# Interface chemistry of a minibinder for a bacterial ACT domain-containing protein

Target, a bacterial ACT domain-containing protein: MSKEYLVVTAVGPDKVSTVEIIADVATGHQANIEESRMARLGGEFAVIMMLSIPDEKLQPLSEALQFLQEKGLTITAKRTDLSRADEFRGYIPYEIKVLGADHEGIVYKVSRYLAAEGINVEEMETRVTPAPNTGTPLFSMWAMVQAPPKRTLSQLRRKLADLGETIDVDIEVKLPQS

Starting binder: MSDEEILKRAREFIKKFKSMSEEEREKKLEEGDPRELYGAFYYEETKDEELAIKQYIKQLKAGN

Backbone model:
Amino acid sequence: MSKEYLVVTAVGPDKVSTVEIIADVATGHQANIEESRMARLGGEFAVIMMLSIPDEKLQPLSEALQFLQEKGLTITAKRTDLSRADEFRGYIPYEIKVLGADHEGIVYKVSRYLAAEGINVEEMETRVTPAPNTGTPLFSMWAMVQAPPKRTLSQLRRKLADLGETIDVDIEVKLPQS
Amino acid sequence: MSDEEILKRAREFIKKFKSMSEEEREKKLEEGDPRELYGAFYYEETKDEELAIKQYIKQLKAGN
Repeated sequence: MSKEYLVVTAVGPDKVSTVEIIADVATGHQANIEESRMARLGGEFAVIMMLSIPDEKLQPLSEALQFLQEKGLTITAKRTDLSRADEFRGYIPYEIKVLGADHEGIVYKVSRYLAAEGINVEEMETRVTPAPNTGTPLFSMWAMVQAPPKRTLSQLRRKLADLGETIDVDIEVKLPQS
Repeated sequence: MSDEEILKRAREFIKKFKSMSEEEREKKLEEGDPRELYGAFYYEETKDEELAIKQYIKQLKAGN
């Protein structure tokens, strides 16, 4: 029959078997994991998955996933459709790297600029680490983005360099390595 | 567009870009169509024609 798509999130204590448990439940309902991303931060585990599943199995799967909350996981599941996946067709992938002394508002100001330019953030990682010599908190950010084809890479580099100067960080726009 | 047509398009574009003068390339990178220039930026930064073609093919398949 028709396939449905489900986006599932799970958050909970970092345990070795968490991904396996979710995958097992999905397989038991004839679901296929189409894409997933996972992160561990501060002793917590989080995963986001997109599943494809026969329409008639959607409700039983949702119920089975909710049962996993008895194992200490916070679970959400939301139906989605693939029309939004085409939203960024023709967009150009870039990597953005930000580095500088940590201060309030860096992520917000960079994200605000990206949003104003219509640039979609596909993935993002940030980290604060002490500087080797001084111990000063250093902020670093890496993002994979999809940019609309309205500015060349040269133009985008200049715009983001100007932003970096304003907020006192270095911003580099790079071509993806892979 | 077929895979063969995409490959031909990518090779022809990168070969043409490579044959431009430095001044012509700089102007093209600044003012050209960002989608068409994806491979050109790879070539300009690496001088690796095959990498540039590979990346342009990848972008054409993903976005056009």

All structures and binding outcomes described here were computed, not measured.

## Helix 2 and the adjoining loop

E30D/N64Q likely made the binder tighter than the starting design, and both edits were carried forward. On binder helix 2, the shorter D30 preserved the salt bridge to target R158 and the backbone hydrogen bonds to T152 and Q155. At the binder's C-terminus, Q64 made a backbone hydrogen bond to target R89, which N64 had only grazed. Either edit could have been responsible.

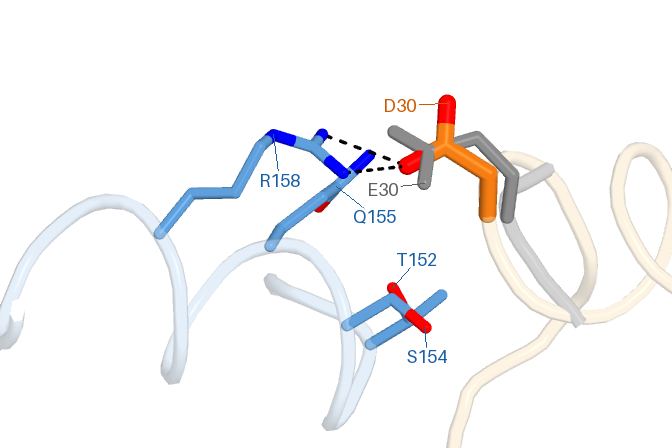
E30D beside target T152, S154, Q155 and R158, with the old side chain gray, the new one orange and target residues blue. The close-ups each come from a single predicted structure, whose polar contacts are dashed; the discussion ignores those that don't recur across predictions.

For P34Y/G63Y, the predicted result was much poorer binding than the best design so far, with no reliable pose. Binder loop residue P34 had rested against target P149, R151 and T152, whereas G63 in helix 4 was peripheral. Exchanging a compact, rigid proline for tyrosine may have disturbed the loop's fit.

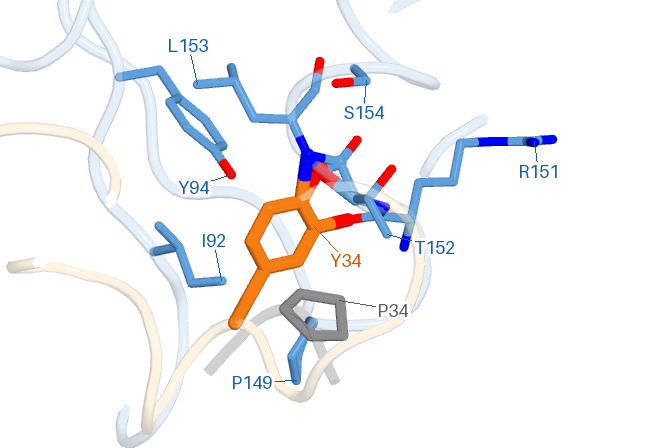
P34Y near target P149, R151 and T152.

The R35K/L37W/Y42D mutant was predicted to bind far worse and could not be docked convincingly. Binder R35 and L37 had contacted target P149 and T152, respectively, while Y42 in helix 3 lay against L175 and hydrogen-bonded to the P176 backbone. Aspartate offers neither tyrosine's reach nor its nonpolar surface, although the loop edits may also have contributed.

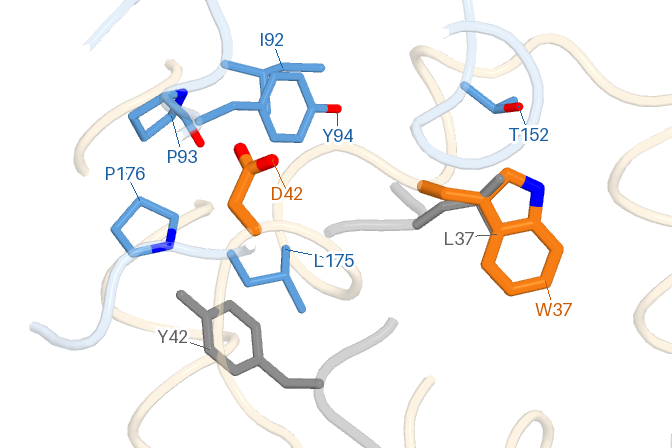
Y42D and L37W, overlaid on the earlier pose, near target T152, L175 and P176.

Modeling suggested that, upon D30Q/G32H/E45W, the binder lost much of its affinity, and its placement became uncertain. The mutant removed the charges that paired binder D30 with target R158 and binder E45 with target R157, a plausible cause. It also enlarged a loop glycine bordering target T152.

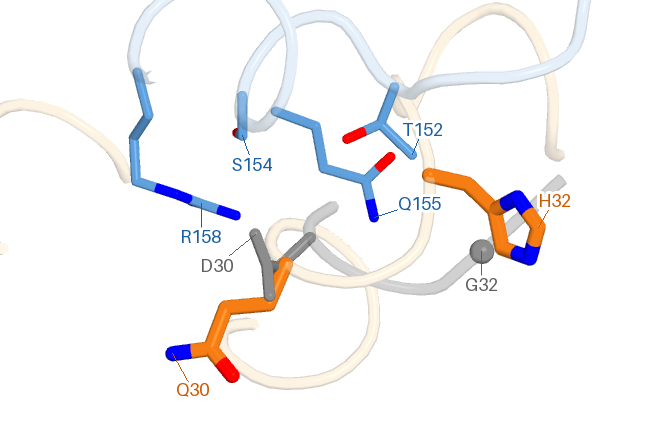
D30Q and G32H, overlaid on the earlier pose, near target T152, Q155 and R158.

## Helix 3 and its flanking contacts

Y38V/A62Q/G63Y likely made the binder looser than the best design so far. The binder's Y38 had spanned target I92, P93 and L175, but the smaller valine reached only I92. In helix 4, Q62 lost a faint contact with target R89 and G90, and Y63 gained a backbone hydrogen bond to R89. Because G63Y was compatible with a pose here, P34Y became the likelier cause of the earlier loss.

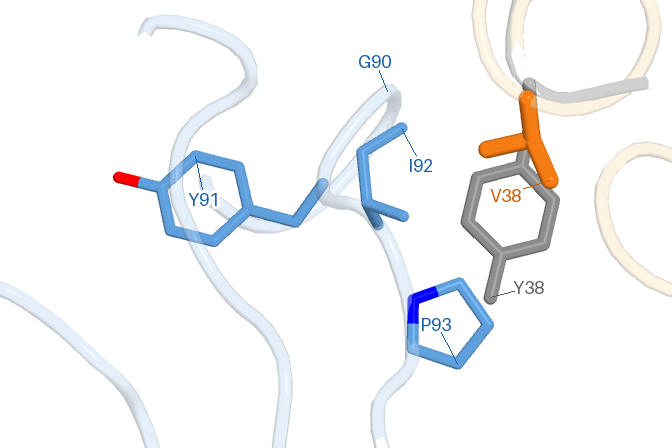
Y38V, with the old binder overlaid on the new pose, near target I92 and P93.

The computed verdict on L29Y/E31N/F41L was that binding deteriorated sharply, leaving no credible pose. Binder F41 had covered target L153, S154 and L175, a largely nonpolar patch that leucine might fill differently. Binder L29 had bonded to target T152 through its backbone, and E31 had merely brushed that residue, so their contacts said little about side-chain preferences.

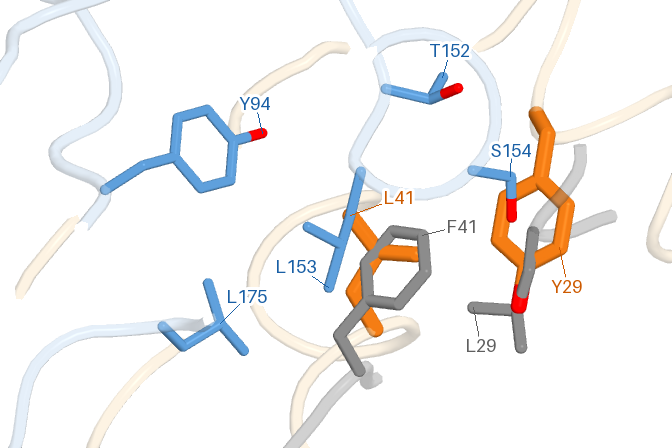
F41L and L29Y near target T152, L153, S154 and L175.

Y42L/E45D was a far worse binder in the prediction, which settled on no dependable arrangement. Leucine could not supply the hydrogen bond from binder Y42 to the target P176 backbone. Aspartate kept the charge of binder E45 but may have been too short to reach target R157.

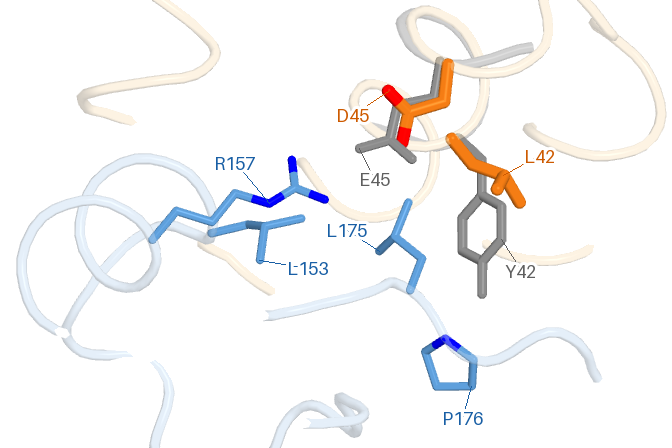
E45D and Y42L, overlaid on the earlier pose, near target R157, L175 and P176.

With R35L/F41Q, modeled affinity fell steeply and no trustworthy complex emerged. The binder lost the long, charged side chain lying against target P149 and the aromatic ring beside target L153 and L175. The two effects could not be separated.

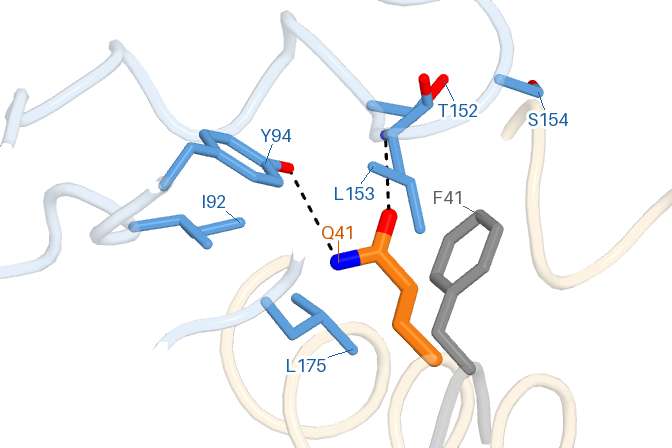
F41Q near target L153, S154 and L175.

E31I/F41M likely produced a looser binder than the best design so far. Binder I31 remained marginal at target T152, and flexible M41 retained target L153 and L175 but not S154. Elsewhere, binder P34 traded target R151 for I92, Y38 left target L175, and L29 lost its hydrogen bond to target T152. The cost therefore seemed to be spread across the interface.

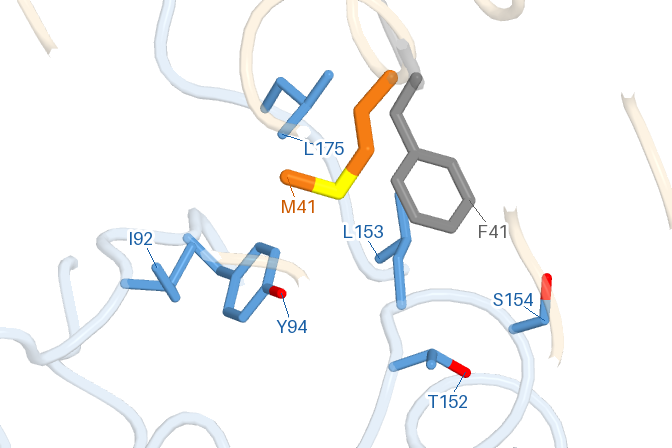
F41M near target L153, S154 and L175.

For L29I/D30H/Q64E, the predicted outcome was a severe decline in binding, without a well-defined pose. All the edited binder positions had made backbone hydrogen bonds, which do not require a particular side chain. Histidine, however, removed the negative charge facing target R158, and β-branched isoleucine may have suited helix 2 less well.

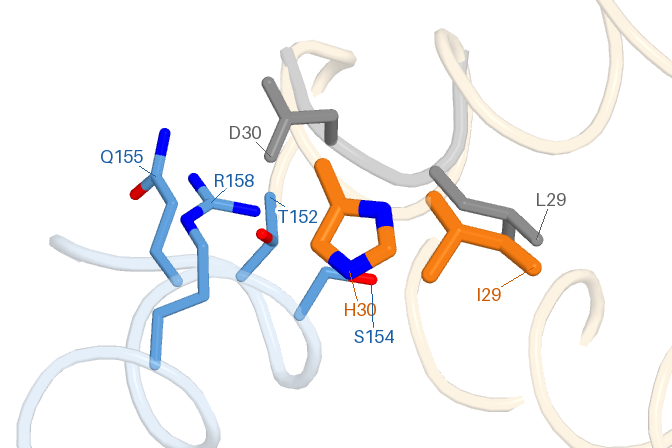
D30H and L29I, overlaid on the earlier pose, near target T152, Q155 and R158.

## The surface around target L153 and L175

The Y42Q/G63A mutant was predicted to bind better and became the best design so far. Binder Q42 only skimmed target L175 and gave up the hydrogen bond to P176, while A63 made no lasting contact. Other binder residues may have compensated: Y38 met target P176, K58 hydrogen-bonded to its backbone, and Q55 reached target L175. However, binder F41 left L175, and Q59 and Q64 lost hydrogen bonds to target Y91 and R89. Alanine may have steadied helix 4, but the contacts did not clearly explain the gain.

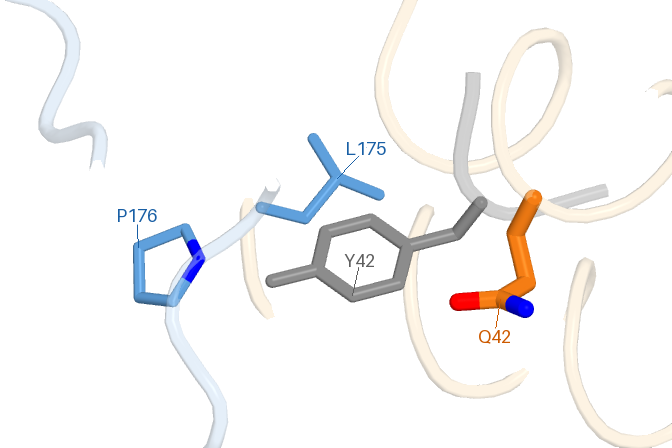
Y42Q near target L175 and P176.

Modeling suggested that F41D/I57V cost the binder much of its affinity, with no convincing pose remaining. A charge replaced the binder ring that had rested on target L153 and S154. Binder I57, in helix 4, had no persistent target contact, so any effect there was probably indirect.

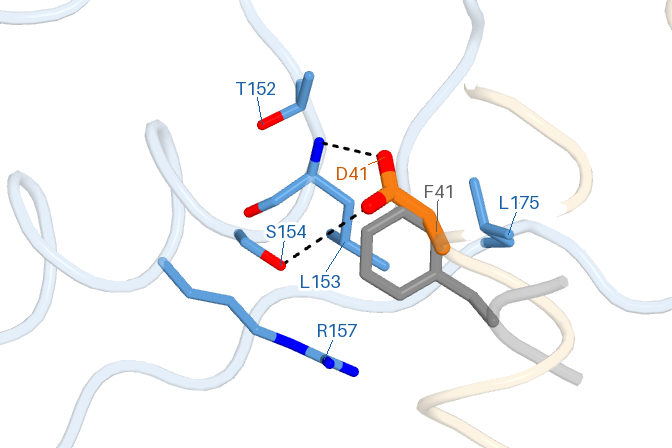
F41D near target L153, S154, R157 and L175.

P34I/F41Y/E45G likely made the binder much looser, and its position could not be established. The binder lost its proline against target P149, R151 and T152, gained a hydroxyl near L153, and surrendered its salt bridge to R157. Glycine could also have destabilized helix 3.

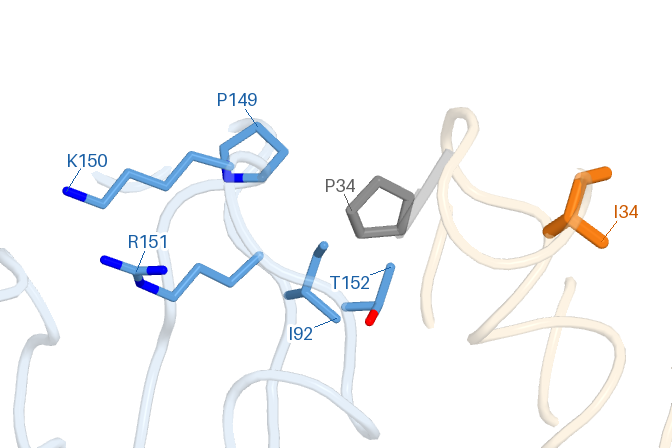
P34I, overlaid on the earlier pose, near target P149, R151 and T152.

For K15R/F41D, the calculations indicated that binding deteriorated greatly, again without a reliable pose. Binder K15 lay in helix 1 and had no stable target contact. The edit shared with F41D/I57V thus suggested that aspartate beside target L153 was poorly tolerated in this background.

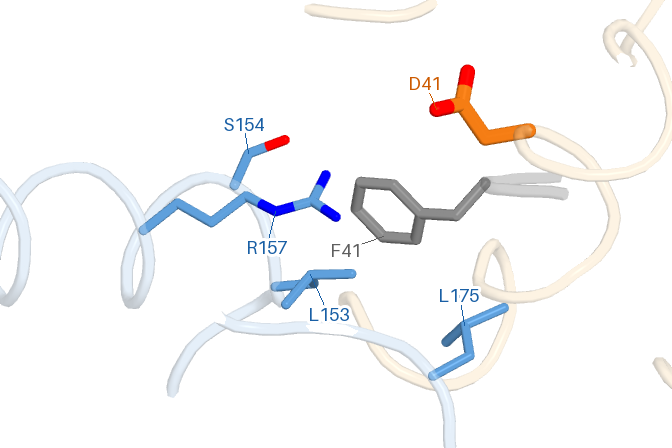
F41D, overlaid on the earlier pose, near target L153, S154, R157 and L175.

K15R/F41D/Q42Y was a better predicted binder than the best design so far, and all its edits were kept. It differed from the preceding mutant only by Q42Y, so tyrosine made the difference in this setting. Binder Y42 lay against target L175 and P176 and recovered the hydrogen bond to the P176 backbone, perhaps supplying anchorage lost with F41. Binder D41 contacted target L153 and L175, while R15 stayed unengaged.

The pose also shifted. Binder D30 gained a hydrogen bond to target S154, E45 contacted L175, and Q64 regained its bond to R89. Binder L37 released target T152, and Y38 lost target I92 and its hydrogen bond to the P93 backbone.

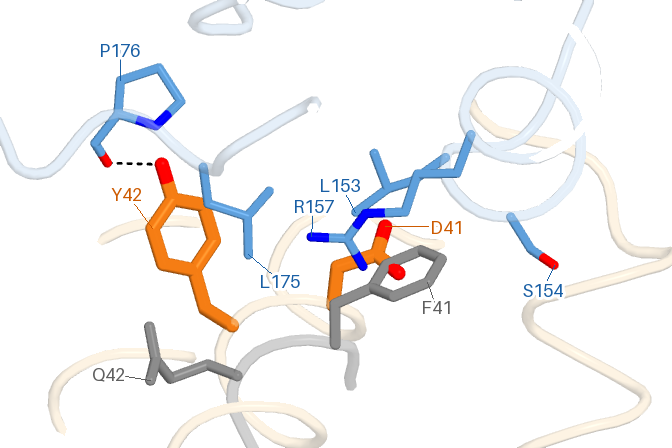
F41D and Q42Y near target L153, R157, L175 and P176.

Upon L29S/E45L, modeled affinity dropped far below that of the best design so far, and no secure pose was found. Leucine might have preserved the contact of binder E45 with target L175, but not its salt bridge to R157. Serine may also have weakened the helix presenting the binder's backbone to target T152.

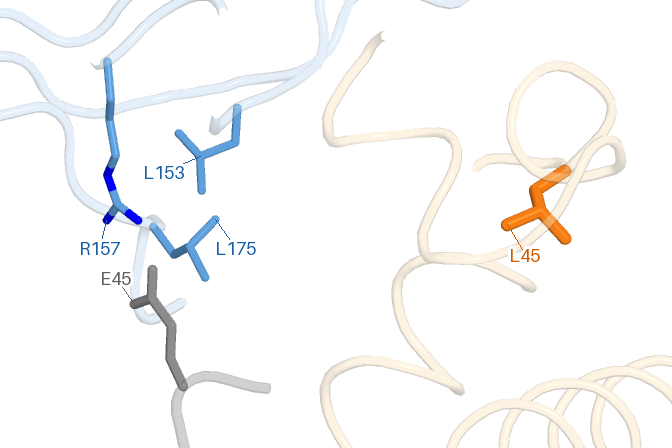
E45L, overlaid on the earlier pose, near target L153, R157 and L175.

## What the target favors

The best design overall carried K15R/E30D/F41D/G63A/N64Q. It had a confidently modeled interface and was predicted to bind far better than the starting design.

Final binder: MSDEEILKRAREFIRKFKSMSEEEREKKLDEGDPRELYGADYYEETKDEELAIKQYIKQLKAAQ

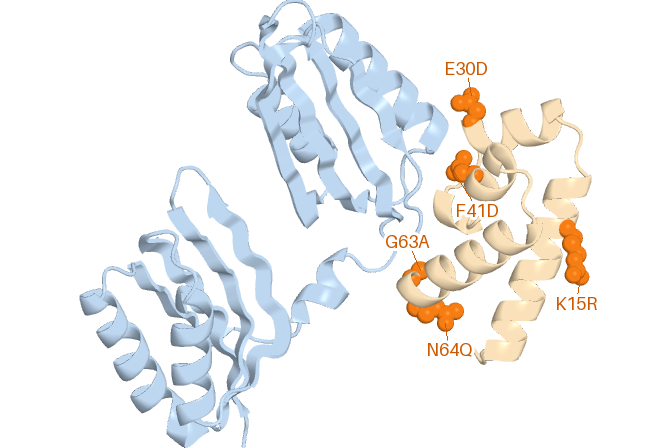
The final complex, with the target pale blue, the binder pale orange and side chains differing from the start as orange spheres.

The predictions favored acidic binder residues opposite the target's arginines: aspartate or glutamate at 30 for R158, and glutamate at 45 for R157. They also favored compact P34 against target P149, R151 and T152, with R35 beside P149. Backbone hydrogen bonds from binder positions 29, 30 and 64, and the bond from K58 to the target S178 backbone, completed the polar contacts.

Near target L153 and L175, the predictions favored an aromatic residue at binder position 41 or 42. F41 tolerated Q42, and D41 was accommodated with Y42, but D41 with Q42 is a pairing to avoid. The models also argued against removing either acidic partner, replacing L29 or P34, or shrinking Y38, although each of these changes was tested only alongside other edits.